# Antibody Fv edits against a DUF982 domain-containing protein

An aspartate in a loop, just ahead of a cysteine, a glycine and a helix-opening proline, marked one edge of the binding site. The target was a DUF982 domain-containing protein from the Rhizobium/Agrobacterium group, and the binder was an antibody Fv. All structures and binding outcomes here were predicted computationally, and none was measured.

Target sequence: MPDIIWDIPLTITSDEGPYTINGPKEALHYLENNWPVDCGPLCEAAKVACTAALQPGEEIEESRGAFVRAAIEAENPVLAP

Starting design: VH: QVQLLESGAELARPGASVKLSCKASGYTFTSHYMQWVRQRPGQGLEWIGAISPRSGNTRYSQKFKGKATLTADTSSSTASMQLSSLASEDSAVYYCARFAPAMDYWGQGTSVTVSS VL: DIQMTQSPSSLSASLGGKVTITCKANQDIVRVLAWYQHKPGKGPRLLIYYAKRLHSGISSRFSGSGSGRDYSFSISNLEPEDAATYYCLQAQGYPFTFGGGTKLEIK

Backbone model:
């Protein structure tokens, strides 16, 4: 099965340098395991959107926007190429 | 079982301040933002603001900046809202609610009545 | 700010019937919308989140749908306990905003 990815990836800044997130699976992992602060409402929404994006027939690109808004909430905005 | 227990009803005079509390139990208090919502008599629900209990970071609806001050005490698992410079317009029922991944648990509401 | 227009503001329906309530946002909220039931003297109760997902313990008589700016909420097989005021809430971005509410009466 091909990986579910976004049309354009995101880069988030970490203490160890830039980290590229290519799709909802990697984004969900980062939200669950690497998030720099406690999970606020936009972080919670991003988890829901990323989980939904992994199901057949669901909107994949909605999860990308949700991740961006979660990162802004965490005061760690992402960069797009 | 998640529970949010709000403090009792408040009767205040114009110009006074009150502090409402919301004690959380049944979950890790620092894991989820706490929301505050009000309902004036005959009106709908209004979002006041939110607080991260871990960091203390707050967000406010523009309408409530300068009126409401949100705090959280992790040692007692209690979120609080202070309402200052009370006026009759501030008479309402005030709710706290946990957000995970929506406002899934709410307090029972605290009535605030401001009368001269 | 995202504004939510909820309609109708009130409605009356018969036991066993079906009602539908709508919320329209002034910008795309990407399905980050929840539906709440509110009865006097109690805190609101979450019914549906992310537009269509039933909250744990909520009857499948409640349903939600929609995307973009346009969202719908329905109650089928109406029961007396469904008399309440219903609200949508967007949480796609700060500040969070509620719809104006819909008061449902059961005849």
């Amino acid at each position: 099965m091909p990986d579910i990815i976004w049309d354009i990836p995101l880069t988030i800044t970490s203490d160890e340098g830039p980290y590229t997130i290519n799709g909802p699976k990697e984004a969900l992992h980062y939200l669950e395991n690497n998030w720099p602060v406690d999970c606020g409402p936009l972080c919670e929404a991003a988890k829901v959107a990323c989980t939904a994006a992994l199901q057949p027939g669901e909107e994949i690109e909605e999860s990308r926007g949700a991740f961006v808004r979660a990162a802004i909430e965490a005061e760690n905005p992402v960069l797009a190429p | 079982q998640v529970q949010l227990l709000e403090s009792g009803a408040e009767l205040a005079r114009p110009g006074a301040s009150v502090k409402l509390s919301c004690k959380a139990s049944g979950y890790t208090f620092t894991s989820h933002y706490m929301q505050w919502v009000r309902q004036r008599p005959g009106q709908g629900l209004e979002w006041i603001g939110a607080i991260s209990p871990r960091s203390g970071n707050t967000r406010y609806s523009q309408k409530f900046k300068g009126k409401a001050t949100l705090t959280a005490d992790t040692s007692s698992s209690t979120a609080s809202m202070q309402l200052s410079s009370l006026a009759s317009e501030d008479s309402a029922v005030y709710y706290c609610a946990r957000f995970a991944p929506a406002m899934d648990y709410w307090g029972q509401g605290t009535s605030v009545t401001v009368s001269s | 700010d995202i504004q939510m227009t909820q309609s109708p503001s009130s409605l009356s329906a018969s036991l066993g019937g079906k009602v539908t309530i709508t919320c329209k946002a002034n910008q795309d909220i990407v399905r980050v919308l929840a539906w709440y039931q509110h009865k006097p003297g109690k805190g609101p109760r979450l019914l549906i989140y992310y537009a269509k997902r039933l909250h744990s313990g909520i009857s499948s008589r409640f349903s939600g749908s929609g995307s973009g700016r346009d969202y719908s909420f329905s109650i089928s097989n109406l029961e007396p306990e469904d008399a309440a005021t219903y609200y949508c809430l967007q949480a796609q971005g700060y500040p969070f905003t509620f719809g104006g509410g819909t008061k449902l009466e059961i005849k």

Numbering runs sequentially along each chain, without an antibody numbering scheme. Binder residues are labelled VH or VL, and unlabelled residues belong to the target. Each round edited the parent sequence, meaning the best design up to that point, and was compared with it.

In the starting model, VH lay along the Asp38 loop and the helix bearing Pro41 and Glu44. VL covered Leu42, Val48 and Ala49 and reached Glu58, Glu62, Arg69 and Glu73.

## VH along the Asp38 loop and the adjoining helix

In round 1, VH S31Y was predicted to be highly detrimental to binding. VH Ser31, in CDR-H1, had only grazed Cys39, and the tyrosine variant could not be placed reliably on the target. A large ring may not have fitted there, although so slight an original contact did little to explain the loss. The edit was discarded.

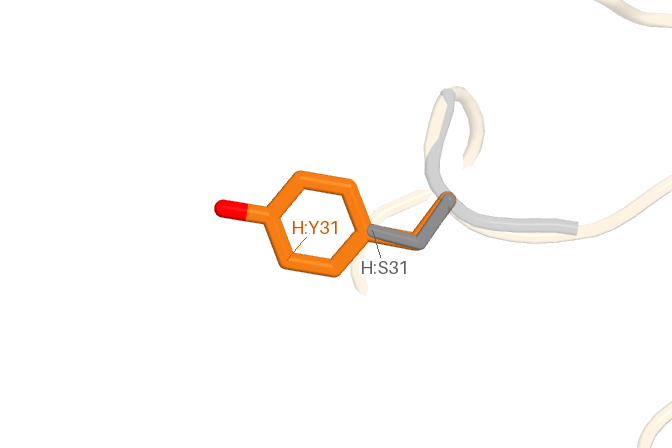
VH S31Y, with no target residue near enough to draw; close-ups show the old side chain in gray, the new one in orange and target residues in blue. The close-ups each come from a single predicted structure, whose polar contacts are dashed; the text goes by what most predictions agree on, which may be fewer bonds.

Following VH Y33F in round 2, the Fv was predicted to bind about as strongly as before. VH Tyr33 had rested against Cys39, Gly40 and Pro41, and phenylalanine kept these contacts and added Asp38, suggesting that the hydroxyl was dispensable. Elsewhere, VL Arg53 reached Val48, while VL Lys52 lost its salt bridge to Glu58 and VL Gln92 its backbone hydrogen bond to Arg69. The parent sequence was retained.

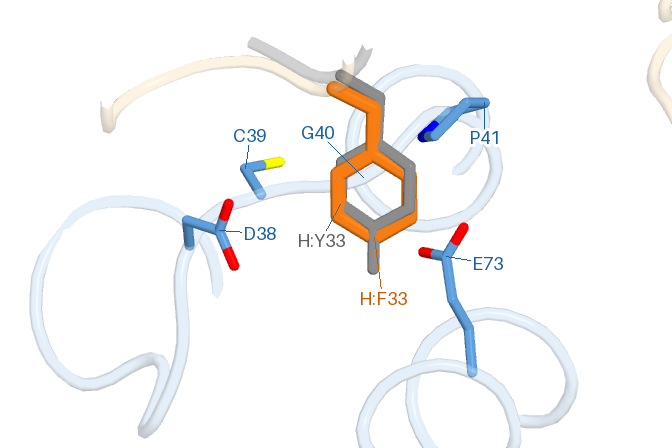
VH Y33F beside Asp38, Cys39, Gly40 and Pro41.

Round 3 combined VH T30I/S52F with VL R31S and was flagged for a large predicted loss of affinity. VH Thr30 had merely brushed Asp38, but VH Ser52 had hydrogen-bonded to it, and VL Arg31 had formed salt bridges with Glu58 and Glu62. No dependable binding arrangement emerged for the variant. Removing polar partners from acidic residues on both sides of the site was a plausible cause, but no single edit could be blamed, and none was kept.

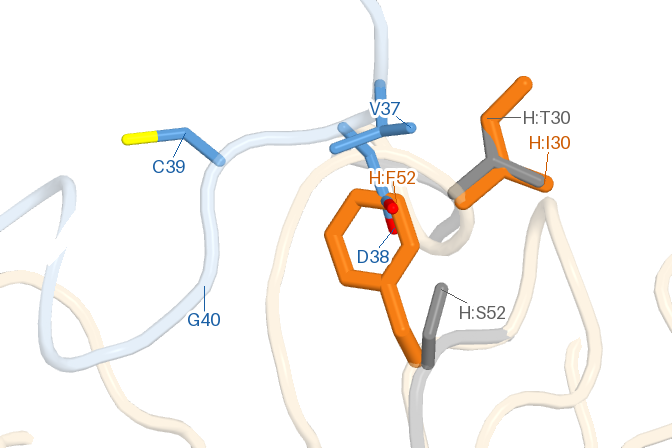
VH T30I/S52F laid onto the parent's pose, near Val37, Asp38, Cys39 and Gly40.

In round 4, VH F99L improved predicted binding relative to the parent sequence. VH Phe99, in CDR-H3, had pressed against Pro41 and Glu44, whereas the smaller leucine contacted only Pro41, and the Fv shifted on the target. VH Tyr33 moved from Pro41 toward Asp38, VH Ser52 settled against Asp38, and VH Arg54 exchanged simple packing on that aspartate for a salt bridge. VH Arg59 lost its hydrogen bond to the Glu73 backbone. The gain may thus have come from a better seating of CDR-H2 on the loop. The edit was carried forward.

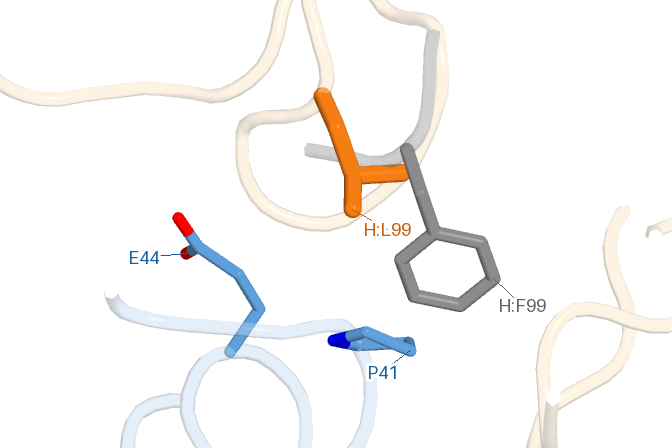
VH F99L next to Pro41 and Glu44.

## Contacts around Arg69, Asp38 and Pro41

With VL V30Y in round 5, the predicted affinity rose. In the shifted pose, VL Val30 of CDR-L1 lay against Arg69, and tyrosine kept the same partner. An aromatic ring offers an arginine a broader, flatter surface than valine does, which may account for the improvement. This variant became the parent sequence.

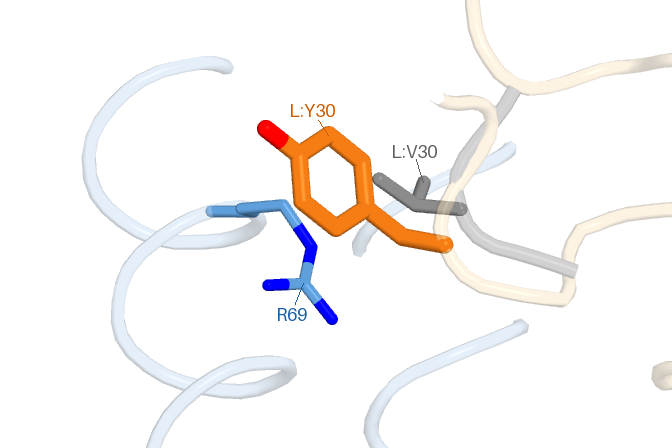
VL V30Y beside Arg69.

The round 6 variant, VH R54V, performed far worse than the parent sequence in the prediction. VH Arg54 had lain along Asp38, paired with its charge and hydrogen-bonded to the Val37 backbone. Valine is too short and nonpolar to replace those polar interactions, and the model no longer settled on a credible complex. The arginine appeared to be an anchor and was retained.

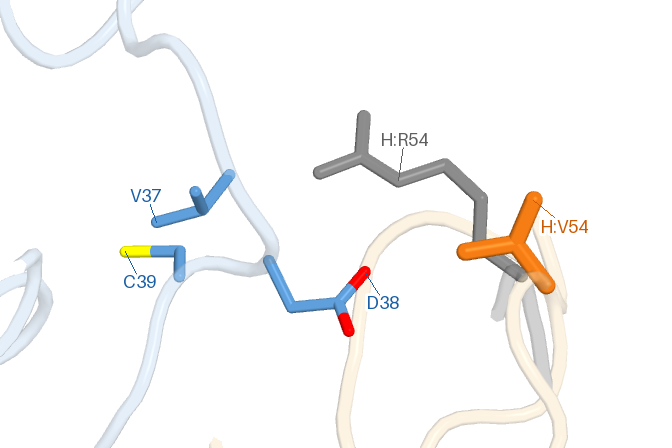
VH R54V laid onto the parent's pose, near Val37, Asp38 and Cys39.

For modelled binding, VL F96W in round 7 was highly detrimental. Tryptophan contacted Pro41 just as VL Phe96 of CDR-L3 had, but the neighbouring interface changed. VH Leu99 gained contact with Gly40, while VH His32 lost its hydrogen bond to Glu44 and VH Pro101 came away from Glu44 and Val48. The larger ring probably pushed VH off the helix, and the edit was dropped.

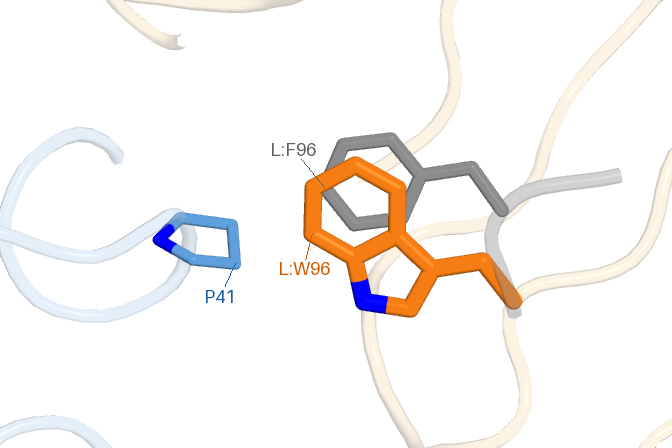
VL F96W against Pro41.

After VL Q92F in round 8, the Fv was expected to bind more strongly. VL Gln92, also in CDR-L3, had contacted Leu42, and phenylalanine contacted both Leu42 and Arg69. A nonpolar ring likely suited the leucine and the long arginine side chain better than a polar amide did. The edit joined the parent sequence.

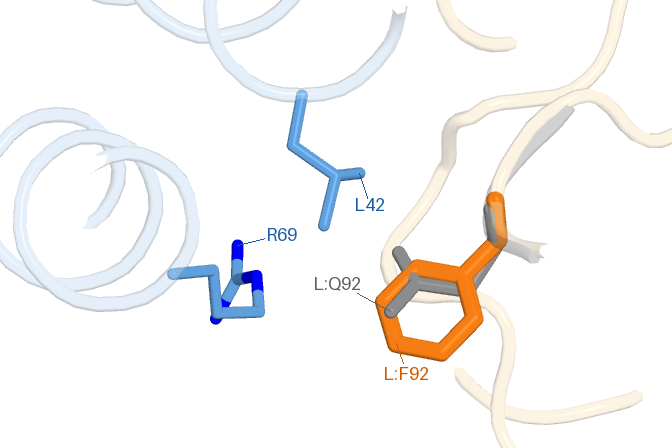
VL Q92F with Leu42 and Arg69.

In round 9, VH S55D was flagged for a steep drop in predicted affinity. VH Ser55 had hydrogen-bonded to Asp38, and the edit put a negative charge next to that carboxylate. Hydrogen bonds from VH Asn57 to Asp38, VH Arg54 to the Val37 backbone and VH His32 to Glu44 also disappeared, although VL Lys52 regained its salt bridge with Glu58. Repulsion seemed to have loosened the hold on the whole loop, and serine was kept.

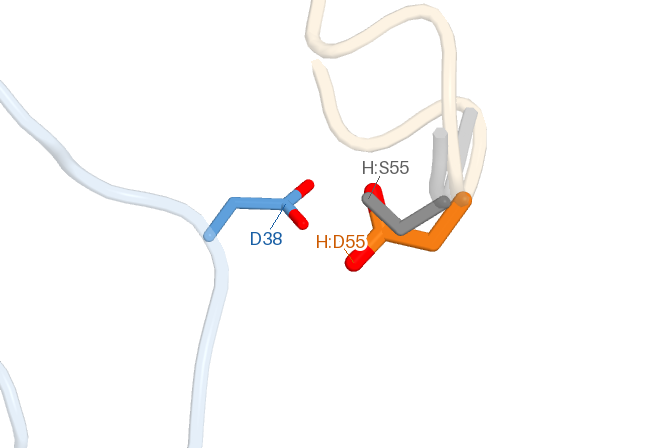
VH S55D next to Asp38.

## The helical face and its charged borders

Round 10 paired VH P101G with VL R53Y/A91M, which improved predicted binding over the parent sequence. VH Pro101 had rested on Glu44 and Val48, whereas glycine hydrogen-bonded to Glu44 through its backbone, which unlike proline's carries an amide hydrogen. In CDR-L2, VL Arg53 gave up a salt bridge with Glu58, and the tyrosine covered the nonpolar Val48 and Ala52. VL Met91, like the alanine before it, only skimmed Pro41 and Leu42. VL Lys52 also gained a salt bridge with Glu59. The edits' contributions could not be separated, and all three were carried forward.

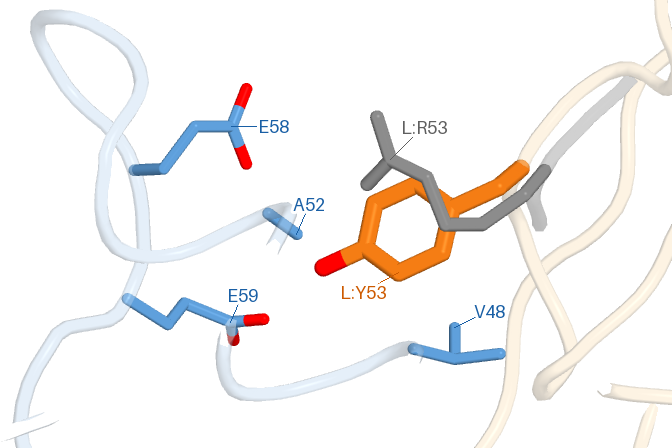
VL R53Y with Val48, Ala52, Glu58 and Glu59.

With VL R31K in round 11, the predicted affinity stayed about where it was. VL Arg31 had paired with Glu59 and leaned on Glu62, while lysine directed both its packing and its charge to Glu62. VL Tyr53 gained a hydrogen bond to Glu58, and VL Lys52 lost its bridge to Glu59. This acidic patch apparently accepted either basic residue. The parent sequence was unchanged.

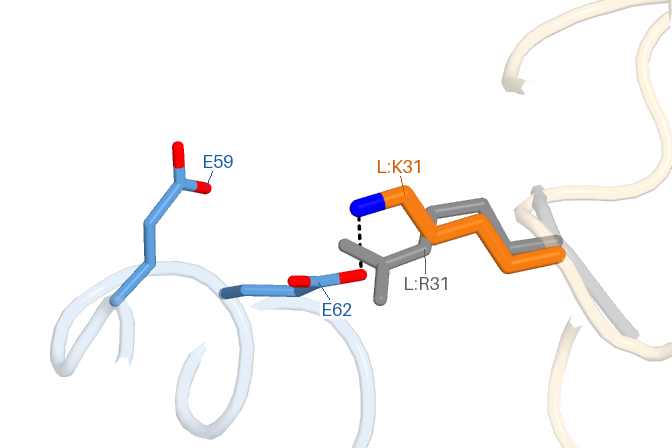
VL R31K near Glu59 and Glu62.

In round 12, the VL Y30H variant was predicted to perform on par with the parent sequence. Histidine lay against Arg69 as tyrosine had and added a hydrogen bond to it, with no net benefit. Taken with the earlier valine, this suggested that a flat ring was the useful feature. Tyrosine stayed.

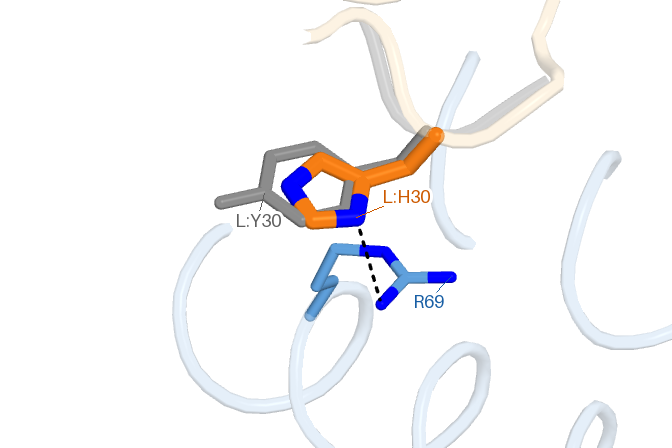
VL Y30H beside Arg69.

For predicted binding, VH H32Y in round 13 was roughly neutral. The hydrogen bond from VH His32 to Glu44 gave way to packing by the tyrosine, and VH Leu99 lost a contact it had by then formed with Glu44. That hydrogen bond therefore appeared replaceable by ring contact. The edit was not adopted.

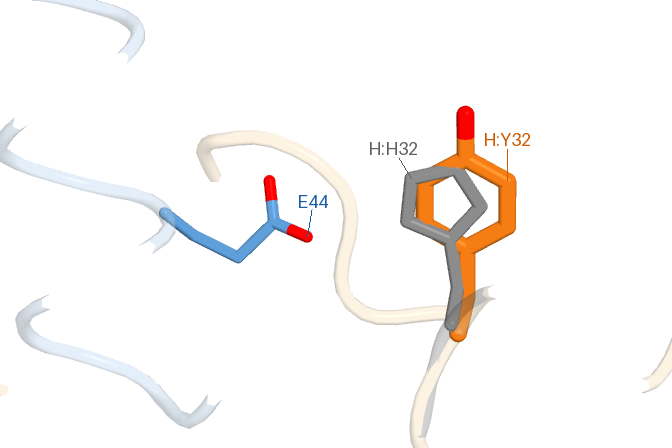
VH H32Y next to Glu44.

## CDR-H2 and the CDR3 loops

Following VH R54H/S55I and VL Y94H in round 14, the Fv was predicted to bind much more weakly. VH Arg54 and VH Ser55 had supplied a salt bridge and a hydrogen bond to Asp38, and VL Tyr94 had rested on Pro41. The variant yielded no trustworthy complex. Histidine is mostly uncharged and isoleucine has no hydrogen-bonding side chain, so lost support for Asp38 would fit rounds 6 and 9, although the VL edit may also have contributed. All three were discarded.

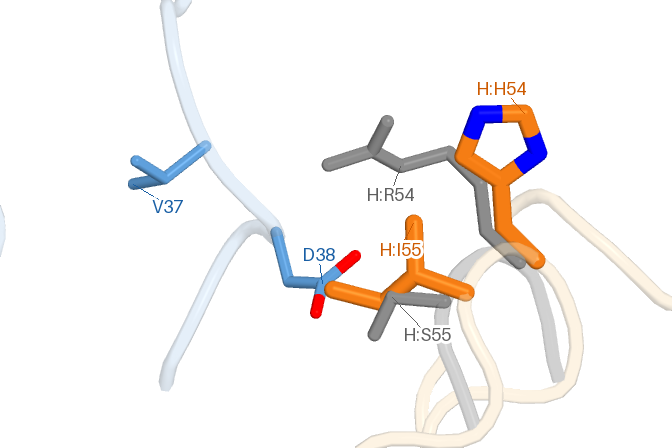
VH R54H/S55I laid onto the parent's pose, near Val37 and Asp38.

Round 15, VH A100G/G101Q with VL F92Q, was flagged for a predicted loss of affinity. VH position 100 scarcely met Glu44 as either residue. VH Gln101 contacted Val48 but lacked the glycine's backbone hydrogen bond to Glu44, and VL Gln92 still met Leu42 but reversed the round 8 edit. Hydrogen bonds from VH His32 to Glu44 and VH Asn57 to Asp38 were also lost. VL Lys52 switched from Glu59 to Glu58, VL Tyr53 hydrogen-bonded to Glu58, and VH Leu99 reached Gly40. The cause could not be assigned to one edit, and the parent sequence stood.

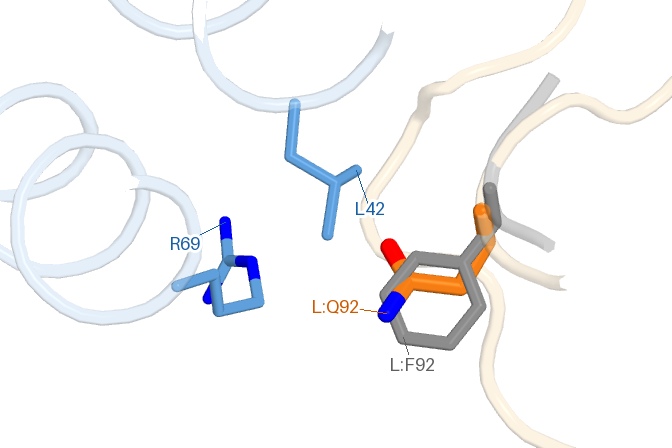
VL F92Q with Leu42 and Arg69.

## The resulting interface

The best design was the round 10 variant, carrying VH F99L/P101G and VL V30Y/R53Y/A91M/Q92F. It was predicted to bind far better than the starting design, with a confidently modelled interface.

Final design: VH: QVQLLESGAELARPGASVKLSCKASGYTFTSHYMQWVRQRPGQGLEWIGAISPRSGNTRYSQKFKGKATLTADTSSSTASMQLSSLASEDSAVYYCARLAGAMDYWGQGTSVTVSS VL: DIQMTQSPSSLSASLGGKVTITCKANQDIYRVLAWYQHKPGKGPRLLIYYAKYLHSGISSRFSGSGSGRDYSFSISNLEPEDAATYYCLQMFGYPFTFGGGTKLEIK

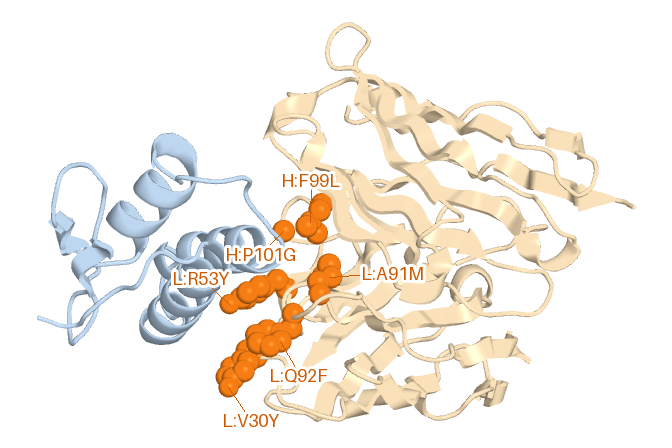
The final complex, with the target in pale blue, the binder in pale orange and side chains that differ from the start as orange spheres.

The predictions favored surrounding Asp38 with a positive charge, from VH Arg54, and small hydrogen-bond donors, from VH Ser52, VH Ser55 and VH Asn57. A ring at VH 33 covered the rest of that loop. Pro41 suited moderately sized hydrophobic partners, leucine at VH 99 and phenylalanine at VL 96, alongside VL Tyr94. Glu44 was met by a ring at VH 32 and the backbone of VH Gly101.

Across the helices, the models favored aromatic residues at VL 92 for Leu42 and VL 30 for Arg69, with VL Tyr49, VL Tyr50 and VL Tyr53 covering the patch around Val48. The glycine at VH 101 and tyrosine at VL 53 were supported only as part of a combined edit. Basic residues at VL 31 and VL 52 complemented the acidic border around Glu59 and Glu62. The changes to avoid, by these predictions, were a negative charge beside Asp38, removal of its arginine partner, and added bulk at VH 31 or VL 96.